Student: What surface of the target does this nanobody cover? The target is N-acetyltransferase 9 from Smittium culicis, possibly just one domain of it.

Target: MIGDVNLYINDDYNPKRAEIEVMIADNKFRGQGIAQEALELMMKFSVTKIGITTFYGRILEKNAASIGLFKKLGFIQTERSEFFKQVTLELQLDDDNVEEYKNAYNLVKVQNYA

Starting nanobody: QVQLVESGGGLVQAGGSLRLSCAASGSVSSEDAMGWYRQAPGKQRELVATIIGEIIKIYADSVKGRFTISRDNAKNTVYLQMNSLKPEDTAVYYCRHQSAYSSDSDAYWGQGTQVTVSS

Here is the predicted structure of the unmutated complex.
Amino acid sequence: MIGDVNLYINDDYNPKRAEIEVMIADNKFRGQGIAQEALELMMKFSVTKIGITTFYGRILEKNAASIGLFKKLGFIQTERSEFFKQVTLELQLDDDNVEEYKNAYNLVKVQNYA
Amino acid sequence: QVQLVESGGGLVQAGGSLRLSCAASGSVSSEDAMGWYRQAPGKQRELVATIIGEIIKIYADSVKGRFTISRDNAKNTVYLQMNSLKPEDTAVYYCRHQSAYSSDSDAYWGQGTQVTVSS
């Protein structure tokens, strides 16, 4: 097993908000492009087919690789927990961003199946 | 065209486990999204879990830590392992296959399998 990129949708409280958990071994981050591509596909699918508009992740503050990856994808830090030694990184999409994600998702699928 | 056959539903006591299977046939790819939706009486159909490829997994928060989605590409089969079942998990569970062509956005559904969790 290579690892998992998981999304959890907050269906009772805010159905457009979802938490990302990345459970990938350190070796997978040596091929950072693979993890980035998986996260991008997951986010594009979630926006397009499920209607998610806000993503967040809680990451150990010592995990510079994961923090760097999320920041590269446009996430910003919104919280820090001293007790848990974690930061919260969040990406909130406006209507224009949502439309961009939908367009990007549809173009990728057309090219891959043409 | 894709055909989906669900199995593994039934009656189970709260706290129990079930494993749902969805065998796919027809024009399927290991890159397609496959997953499970559920519908309780009087409620809208809702996402439970979706898998894309081997590593992308999407879950409703209400099943986090209790349900696990997986696939066996050699058998074109997707599984939902449901543990620590609660009465509110009672529903008809539908397998869904999603192929995303921009000019053809067909989604395929199974006929559903009943899951009933008694308290």

Tutor: It covers an exposed strand edge and the neighboring helices. Numbering runs sequentially along each chain, not by an antibody scheme. Binder residues I55, K57, Y59 and D61 pair through their backbones with target V5, L7 and I9, while binder I56 and I58 lie against hydrophobic helix residues. CDR3 reaches target K49 and Y113. All structures and binding effects here are computed, not measured.

Student: What happens with I56→W, K57→Y and Y59→F in CDR2?

Tutor: Predicted binding is far weaker, so the starting design remains our baseline, the best so far. I56 sat against target A38, L41 and M42, K57 formed a salt bridge with target D4, and Y59 lay on target Y8. The mutant has no reliable pose to inspect. Tryptophan may be too bulky, but that is an inference.

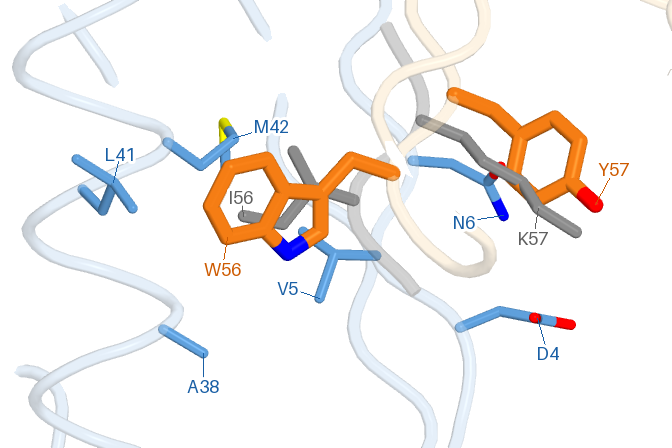
I56→W and K57→Y near target D4, A38, L41 and M42, with old side chains gray, new ones orange and target residues blue. Only one of the repeated predictions is pictured each time, with dashes for its possible hydrogen bonds; the text goes by what most predictions agree on, which may be fewer bonds.

Student: And Q98→E, A100→L and S102→G in CDR3?

Tutor: This step is expected to enhance affinity and becomes the baseline. Q98 merely rested against target K49, whereas E98 forms salt bridges with target K49 and K109 and a hydrogen bond to target Y105. Leucine reaches target L41 and Y105, which alanine did not, and G102 grazes target K109. Charge pairing and hydrophobic burial both plausibly help.

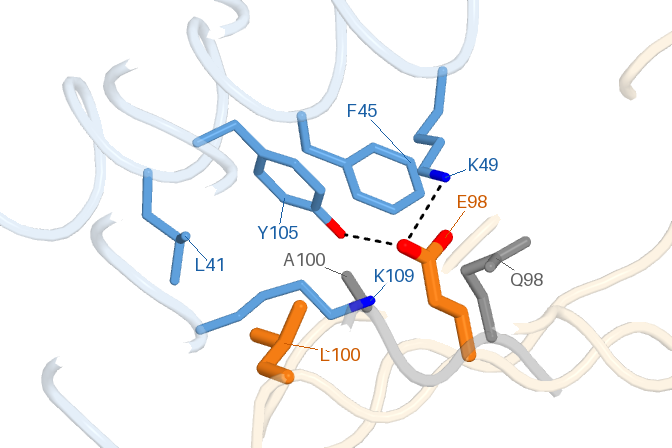
Q98→E and A100→L with target L41, K49, Y105 and K109.

Student: What about I55→P, L100→I and S105→G?

Tutor: Predicted binding is about the same, and the baseline stands. Proline keeps the backbone bond to target V5 but gives up isoleucine's packing on target I2, G3 and A38. I100 keeps target L41 and trades target Y105 for F45, while binder position 105 still only brushes target K109.

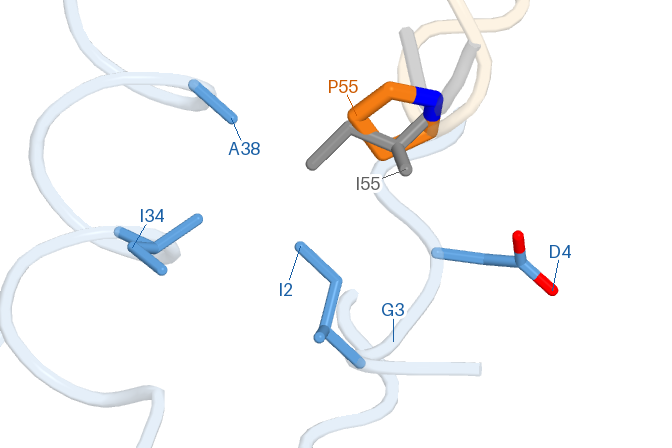
I55→P beside target I2, G3 and A38.

Student: How do I58→S and Y101→A fare?

Tutor: They are predicted to destabilize the complex greatly and are dropped. I58 filled a hydrophobic patch of target L7, I9, M42, F45 and I50, but small, polar serine reaches only L7. Binder position 101 shifts from target N112 to Y113. The emptied patch is the likelier cause.

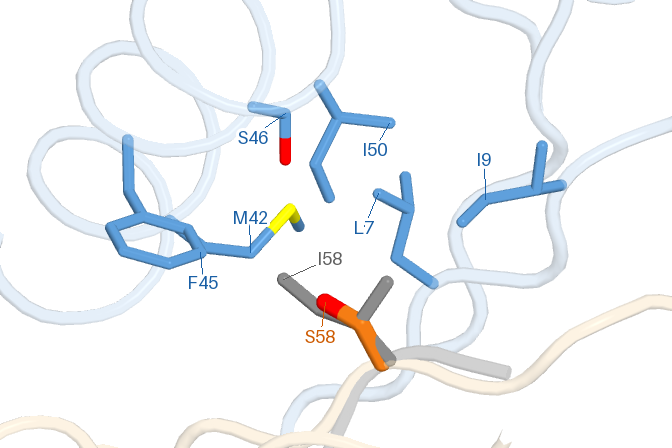
I58→S among target L7, I9, M42, F45 and I50.

Student: What do S103→R and S105→D do?

Tutor: They give a better predicted binder, our new baseline. S103 had no lasting contact, while arginine leans on target Y113. D105 turns a glancing contact with target K109 into a salt bridge, as binder E98 loses its own to that lysine. Either mutation could supply the gain.

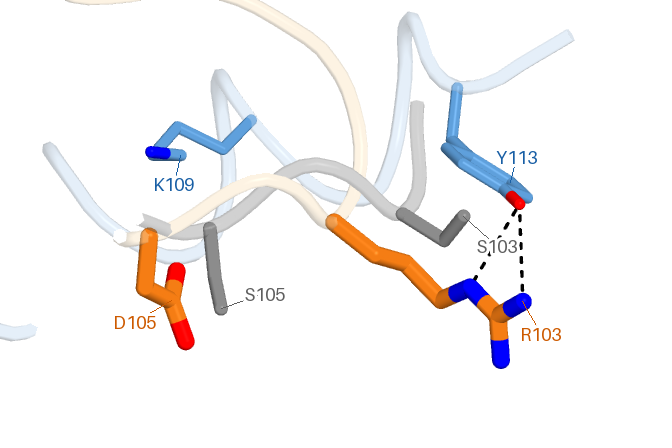
S103→R and S105→D with target K109 and Y113.

Student: Suppose we make A33→V in CDR1, with R103→S.

Tutor: Predicted binding is stronger, and both carry forward. Valine meets target F45 as alanine did, perhaps more snugly. The restored serine leaves target Y113, while binder Y101 gains packing on target L41 and a backbone hydrogen bond to target Y105. Arginine is evidently dispensable, though the credit cannot be divided.

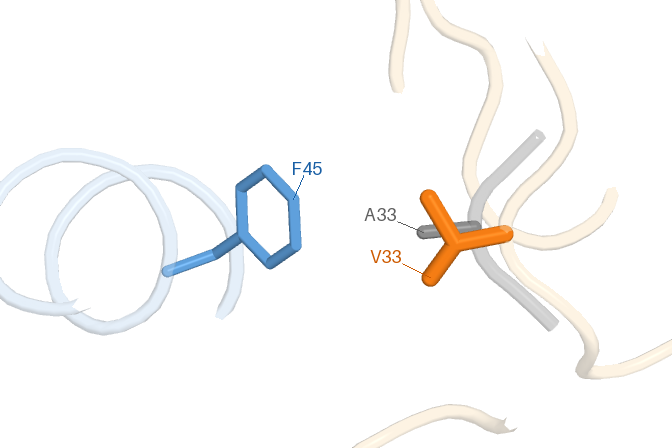
A33→V against target F45.

Student: Then I52→L, E98→Q and D104→S?

Tutor: The combination is expected to reduce affinity, so it is discarded. Leucine still touches target F45, but E98 and D104 each had a salt bridge to target K49, and their neutral replacements have none. Binder Y101 also loses its new contacts. Lost charge pairing is a reasonable explanation.

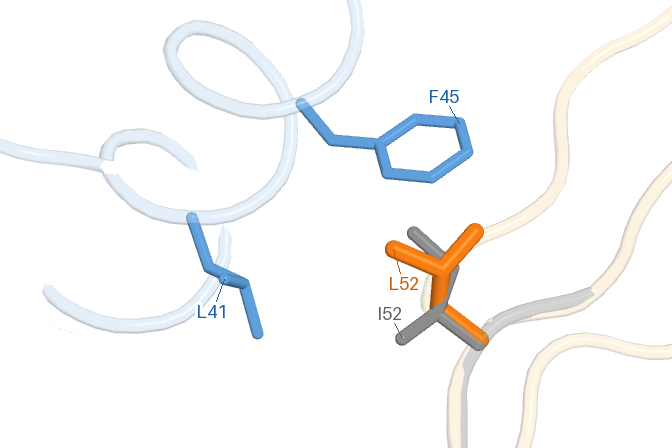
I52→L near target L41 and F45.

Student: What if I52→L comes with L100→R and G102→S?

Tutor: That is a poorer predicted binder than the baseline, which stays. L52 touches target L41 as well as F45, but arginine abandons L41 for target K109. Serine loses glycine's backbone hydrogen bond to target K49, and binder Y101 again leaves target L41. The loop may prefer a hydrophobic anchor and glycine's flexibility, although I52→L, common to both steps, could contribute.

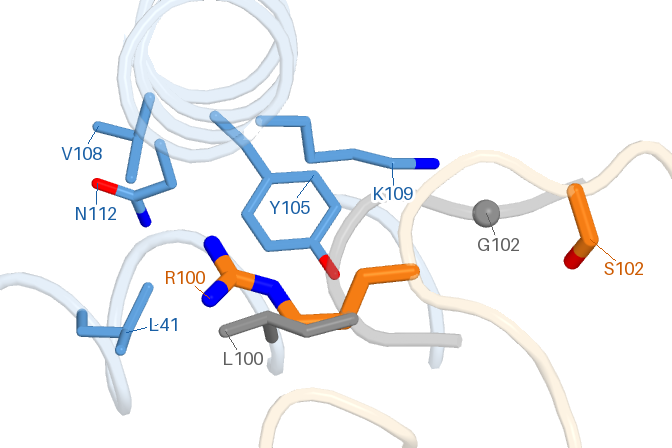
L100→R and G102→S with target L41, Y105 and K109.

Student: How about I55→V and I56→F?

Tutor: Predicted binding is much weaker, and neither is kept. Shorter valine retains target D4 and the backbone bond to V5, but loses target G3, F29 and A38. Phenylalanine keeps target V5, A38 and M42 but loses L41, and binder I58 slips off target M42. Shape seems to matter beyond hydrophobicity.

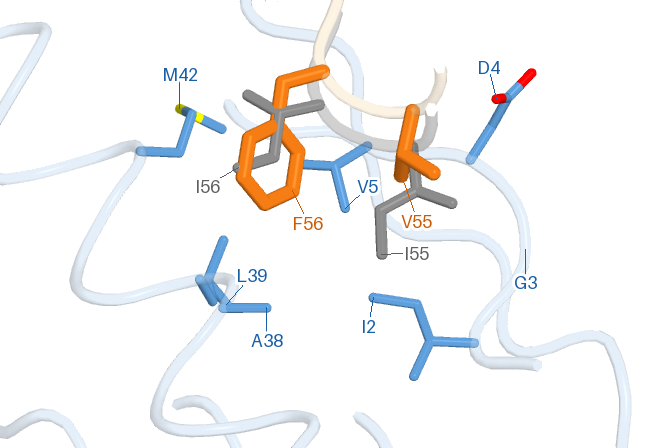
I55→V and I56→F near target G3, V5, A38 and M42.

Student: And Y59→R with G102→F?

Tutor: The pair is expected to reduce affinity sharply and is set aside. Arginine preserves tyrosine's strand pairing and contact with target Y8, even adding hydrogen bonds to target N6 and Y8. However, F102 loses the backbone bond to target K49, and binder K64 loses its salt bridge to target E19. Extra hydrogen bonds need not mean a better design.

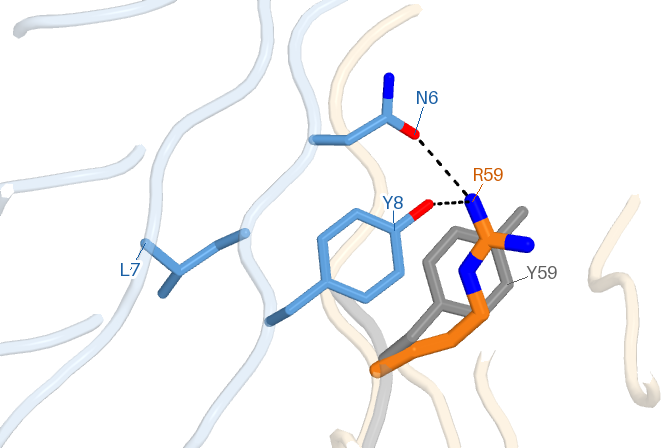
Y59→R beside target N6, L7 and Y8.

Student: What comes of I55→V, Y59→E and Y101→M?

Tutor: A far poorer predicted binder, leaving the baseline unchanged. Valine keeps only its backbone bond to target V5. Glutamate retains tyrosine's contacts, though binder K57 loses its salt bridge to target D4. Y101 spanned target L41, Y105, V108 and K109, whereas methionine reaches only K109. Packing thins in both loops, which may explain the drop.

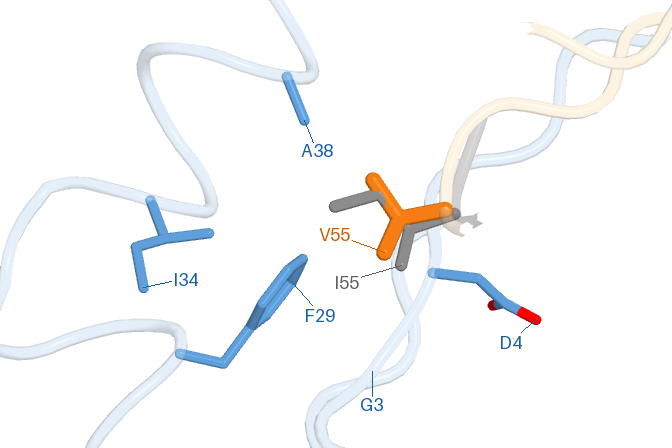
I55→V with target G3, D4, F29 and A38.

Student: What about K57→F and E98→D?

Tutor: Predicted affinity is essentially unchanged, so we keep the baseline. Phenylalanine replaces the salt bridge to target D4 with packing on target D4 and N6, preserving the strand pairing. Shorter aspartate loses the salt bridge to target K49, and binder Y101 leaves target L41. Gains elsewhere, such as binder L47 against target I50, may compensate.

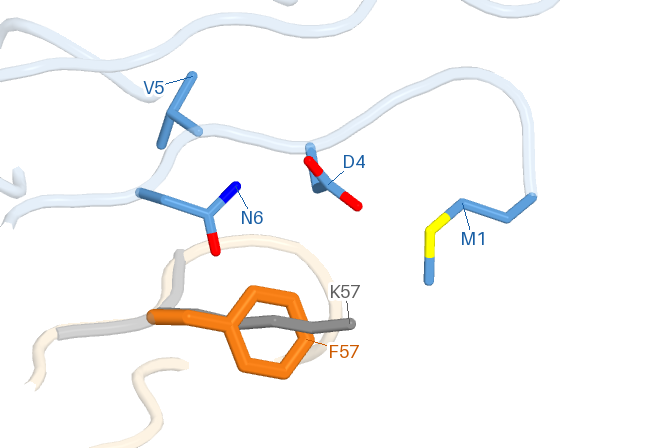
K57→F beside target D4, V5 and N6.

Student: And T50→G with I58→E?

Tutor: These are predicted to destabilize the complex severely and are not retained. Binder T50 only skimmed target F45, so glycine removes little direct contact. Glutamate keeps target L7 and F45 and hydrogen-bonds to target S46, but loses I9, M42 and I50. As with serine, a polar group probably suits this greasy patch badly.

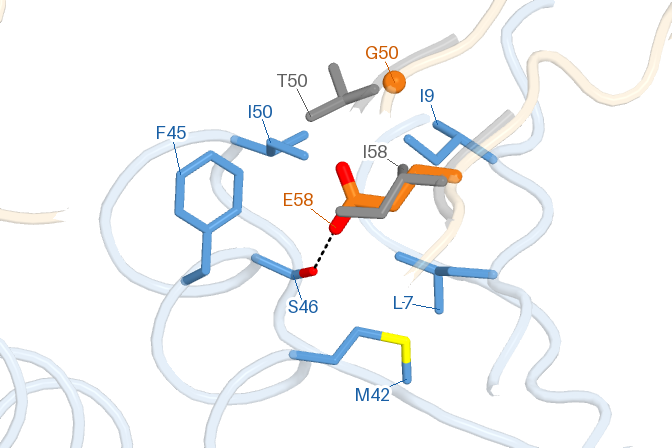
I58→E and T50→G with target L7, I9, M42, F45, S46 and I50.

Student: How does Y101→R do alongside D104→S?

Tutor: Predicted binding is weaker, and the baseline holds. Arginine gives up tyrosine's broad packing and merely grazes target K109 and N112. Serine exchanges the salt bridge to target K49 for a backbone hydrogen bond, and binder R96 ends up near that lysine. Making the loop more positive probably works against this surface.

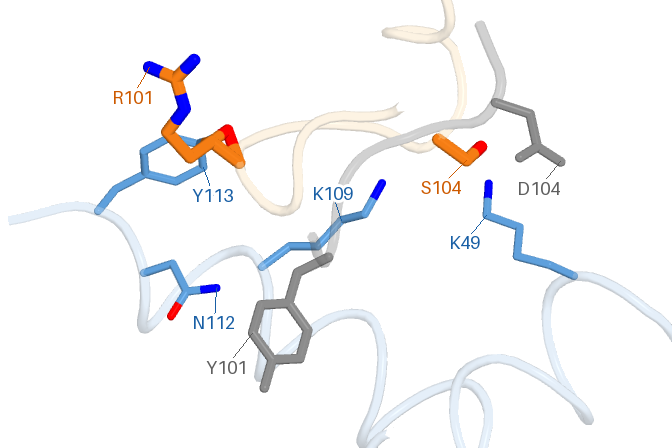
Y101→R and D104→S near target K49, K109 and N112, with the old binder laid onto the new pose.

Student: And Y101→R together with T50→R?

Tutor: That step is expected to reduce affinity greatly and is also dropped. Binder R50 presses on target F45 more than threonine did, but R101 hardly reaches target V108 and K109. Salt bridges from binder D104 to target K49 and binder K64 to target E21 disappear. The larger loss hints that arginine fits position 50 poorly too.

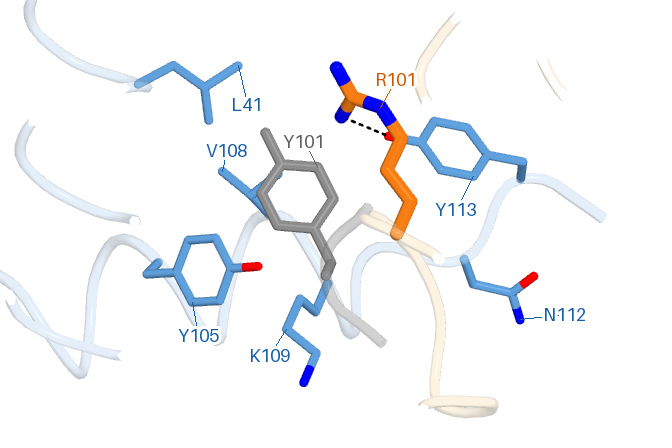
Y101→R with target L41, Y105, V108 and K109.

Student: What about I52→M and Y101→D?

Tutor: Predicted binding is far weaker, so neither carries forward. Methionine keeps target F45 and adds L41, but aspartate leaves tyrosine's site for target Y113, and binder L100 loses target L41. With either charge faring badly at 101, the ring's packing seems to be what counts, though no step changes it alone.

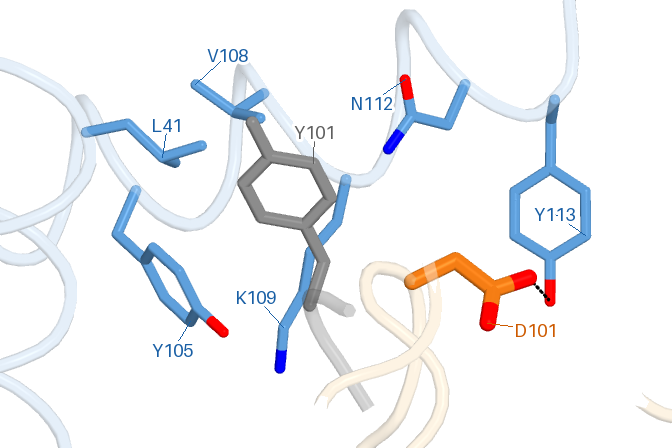
Y101→D with target L41, Y105, K109 and Y113.

Student: And V33→I, I55→L and L100→D?

Tutor: They make a much poorer predicted binder and are rejected. I33 still meets target F45. L55 keeps target G3 and A38, gaining I2 but losing D4 and F29. Aspartate at 100 makes no persistent contact where leucine covered target L41, and binder Y101 lets go of target L41 and Y105. A charge probably cannot replace that hydrophobic anchor.

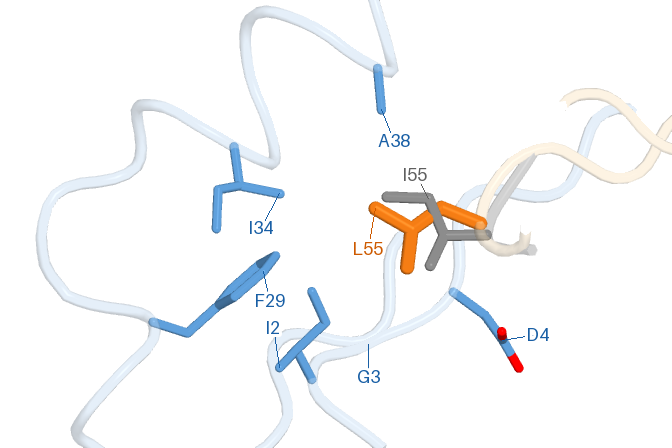
I55→L among target I2, G3, D4, F29 and A38.

Student: Which design is best overall?

Tutor: The baseline from the sixth step, carrying A33→V, Q98→E, A100→L, S102→G and S105→D. Its predicted binding is far stronger than the start's, with a confidently modelled interface.

Final nanobody: QVQLVESGGGLVQAGGSLRLSCAASGSVSSEDVMGWYRQAPGKQRELVATIIGEIIKIYADSVKGRFTISRDNAKNTVYLQMNSLKPEDTAVYYCRHESLYGSDDDAYWGQGTQVTVSS

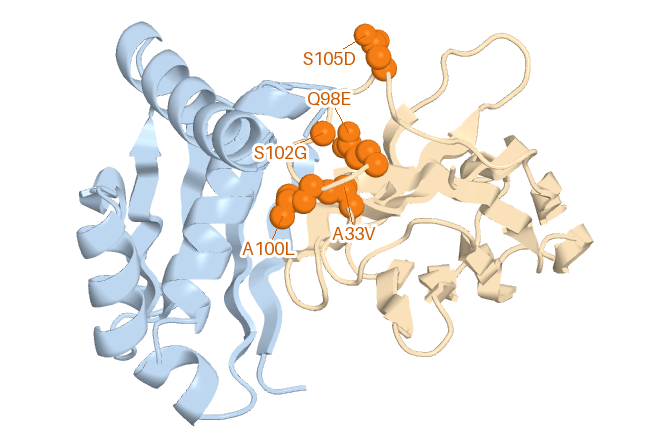
The whole final complex, with the target pale blue, the binder pale orange and side chains that differ from the start as orange spheres.

Student: So what does this target want from a binder?

Tutor: The predictions favor a CDR2 that pairs with the target's edge strand at V5, L7 and I9, with isoleucines at binder 56 and 58 filling the hydrophobic surface around target M42. They also favor keeping binder I55 and Y59, although proline at 55 and phenylalanine at 57 are tolerated in combination with other mutations. Compact hydrophobic residues at binder 33 and 52 suit target F45.

In CDR3, they favor leucine or isoleucine at 100 against target L41, tyrosine at 101 along the target's Y105 helix, glycine at 102, and acidic residues at 98, 104 and 105 near target K49 and K109. They argue against aromatic bulk at binder 56, polar residues at 58, and charges at 100 or 101. Since every step combines mutations, these single-position preferences remain inferences.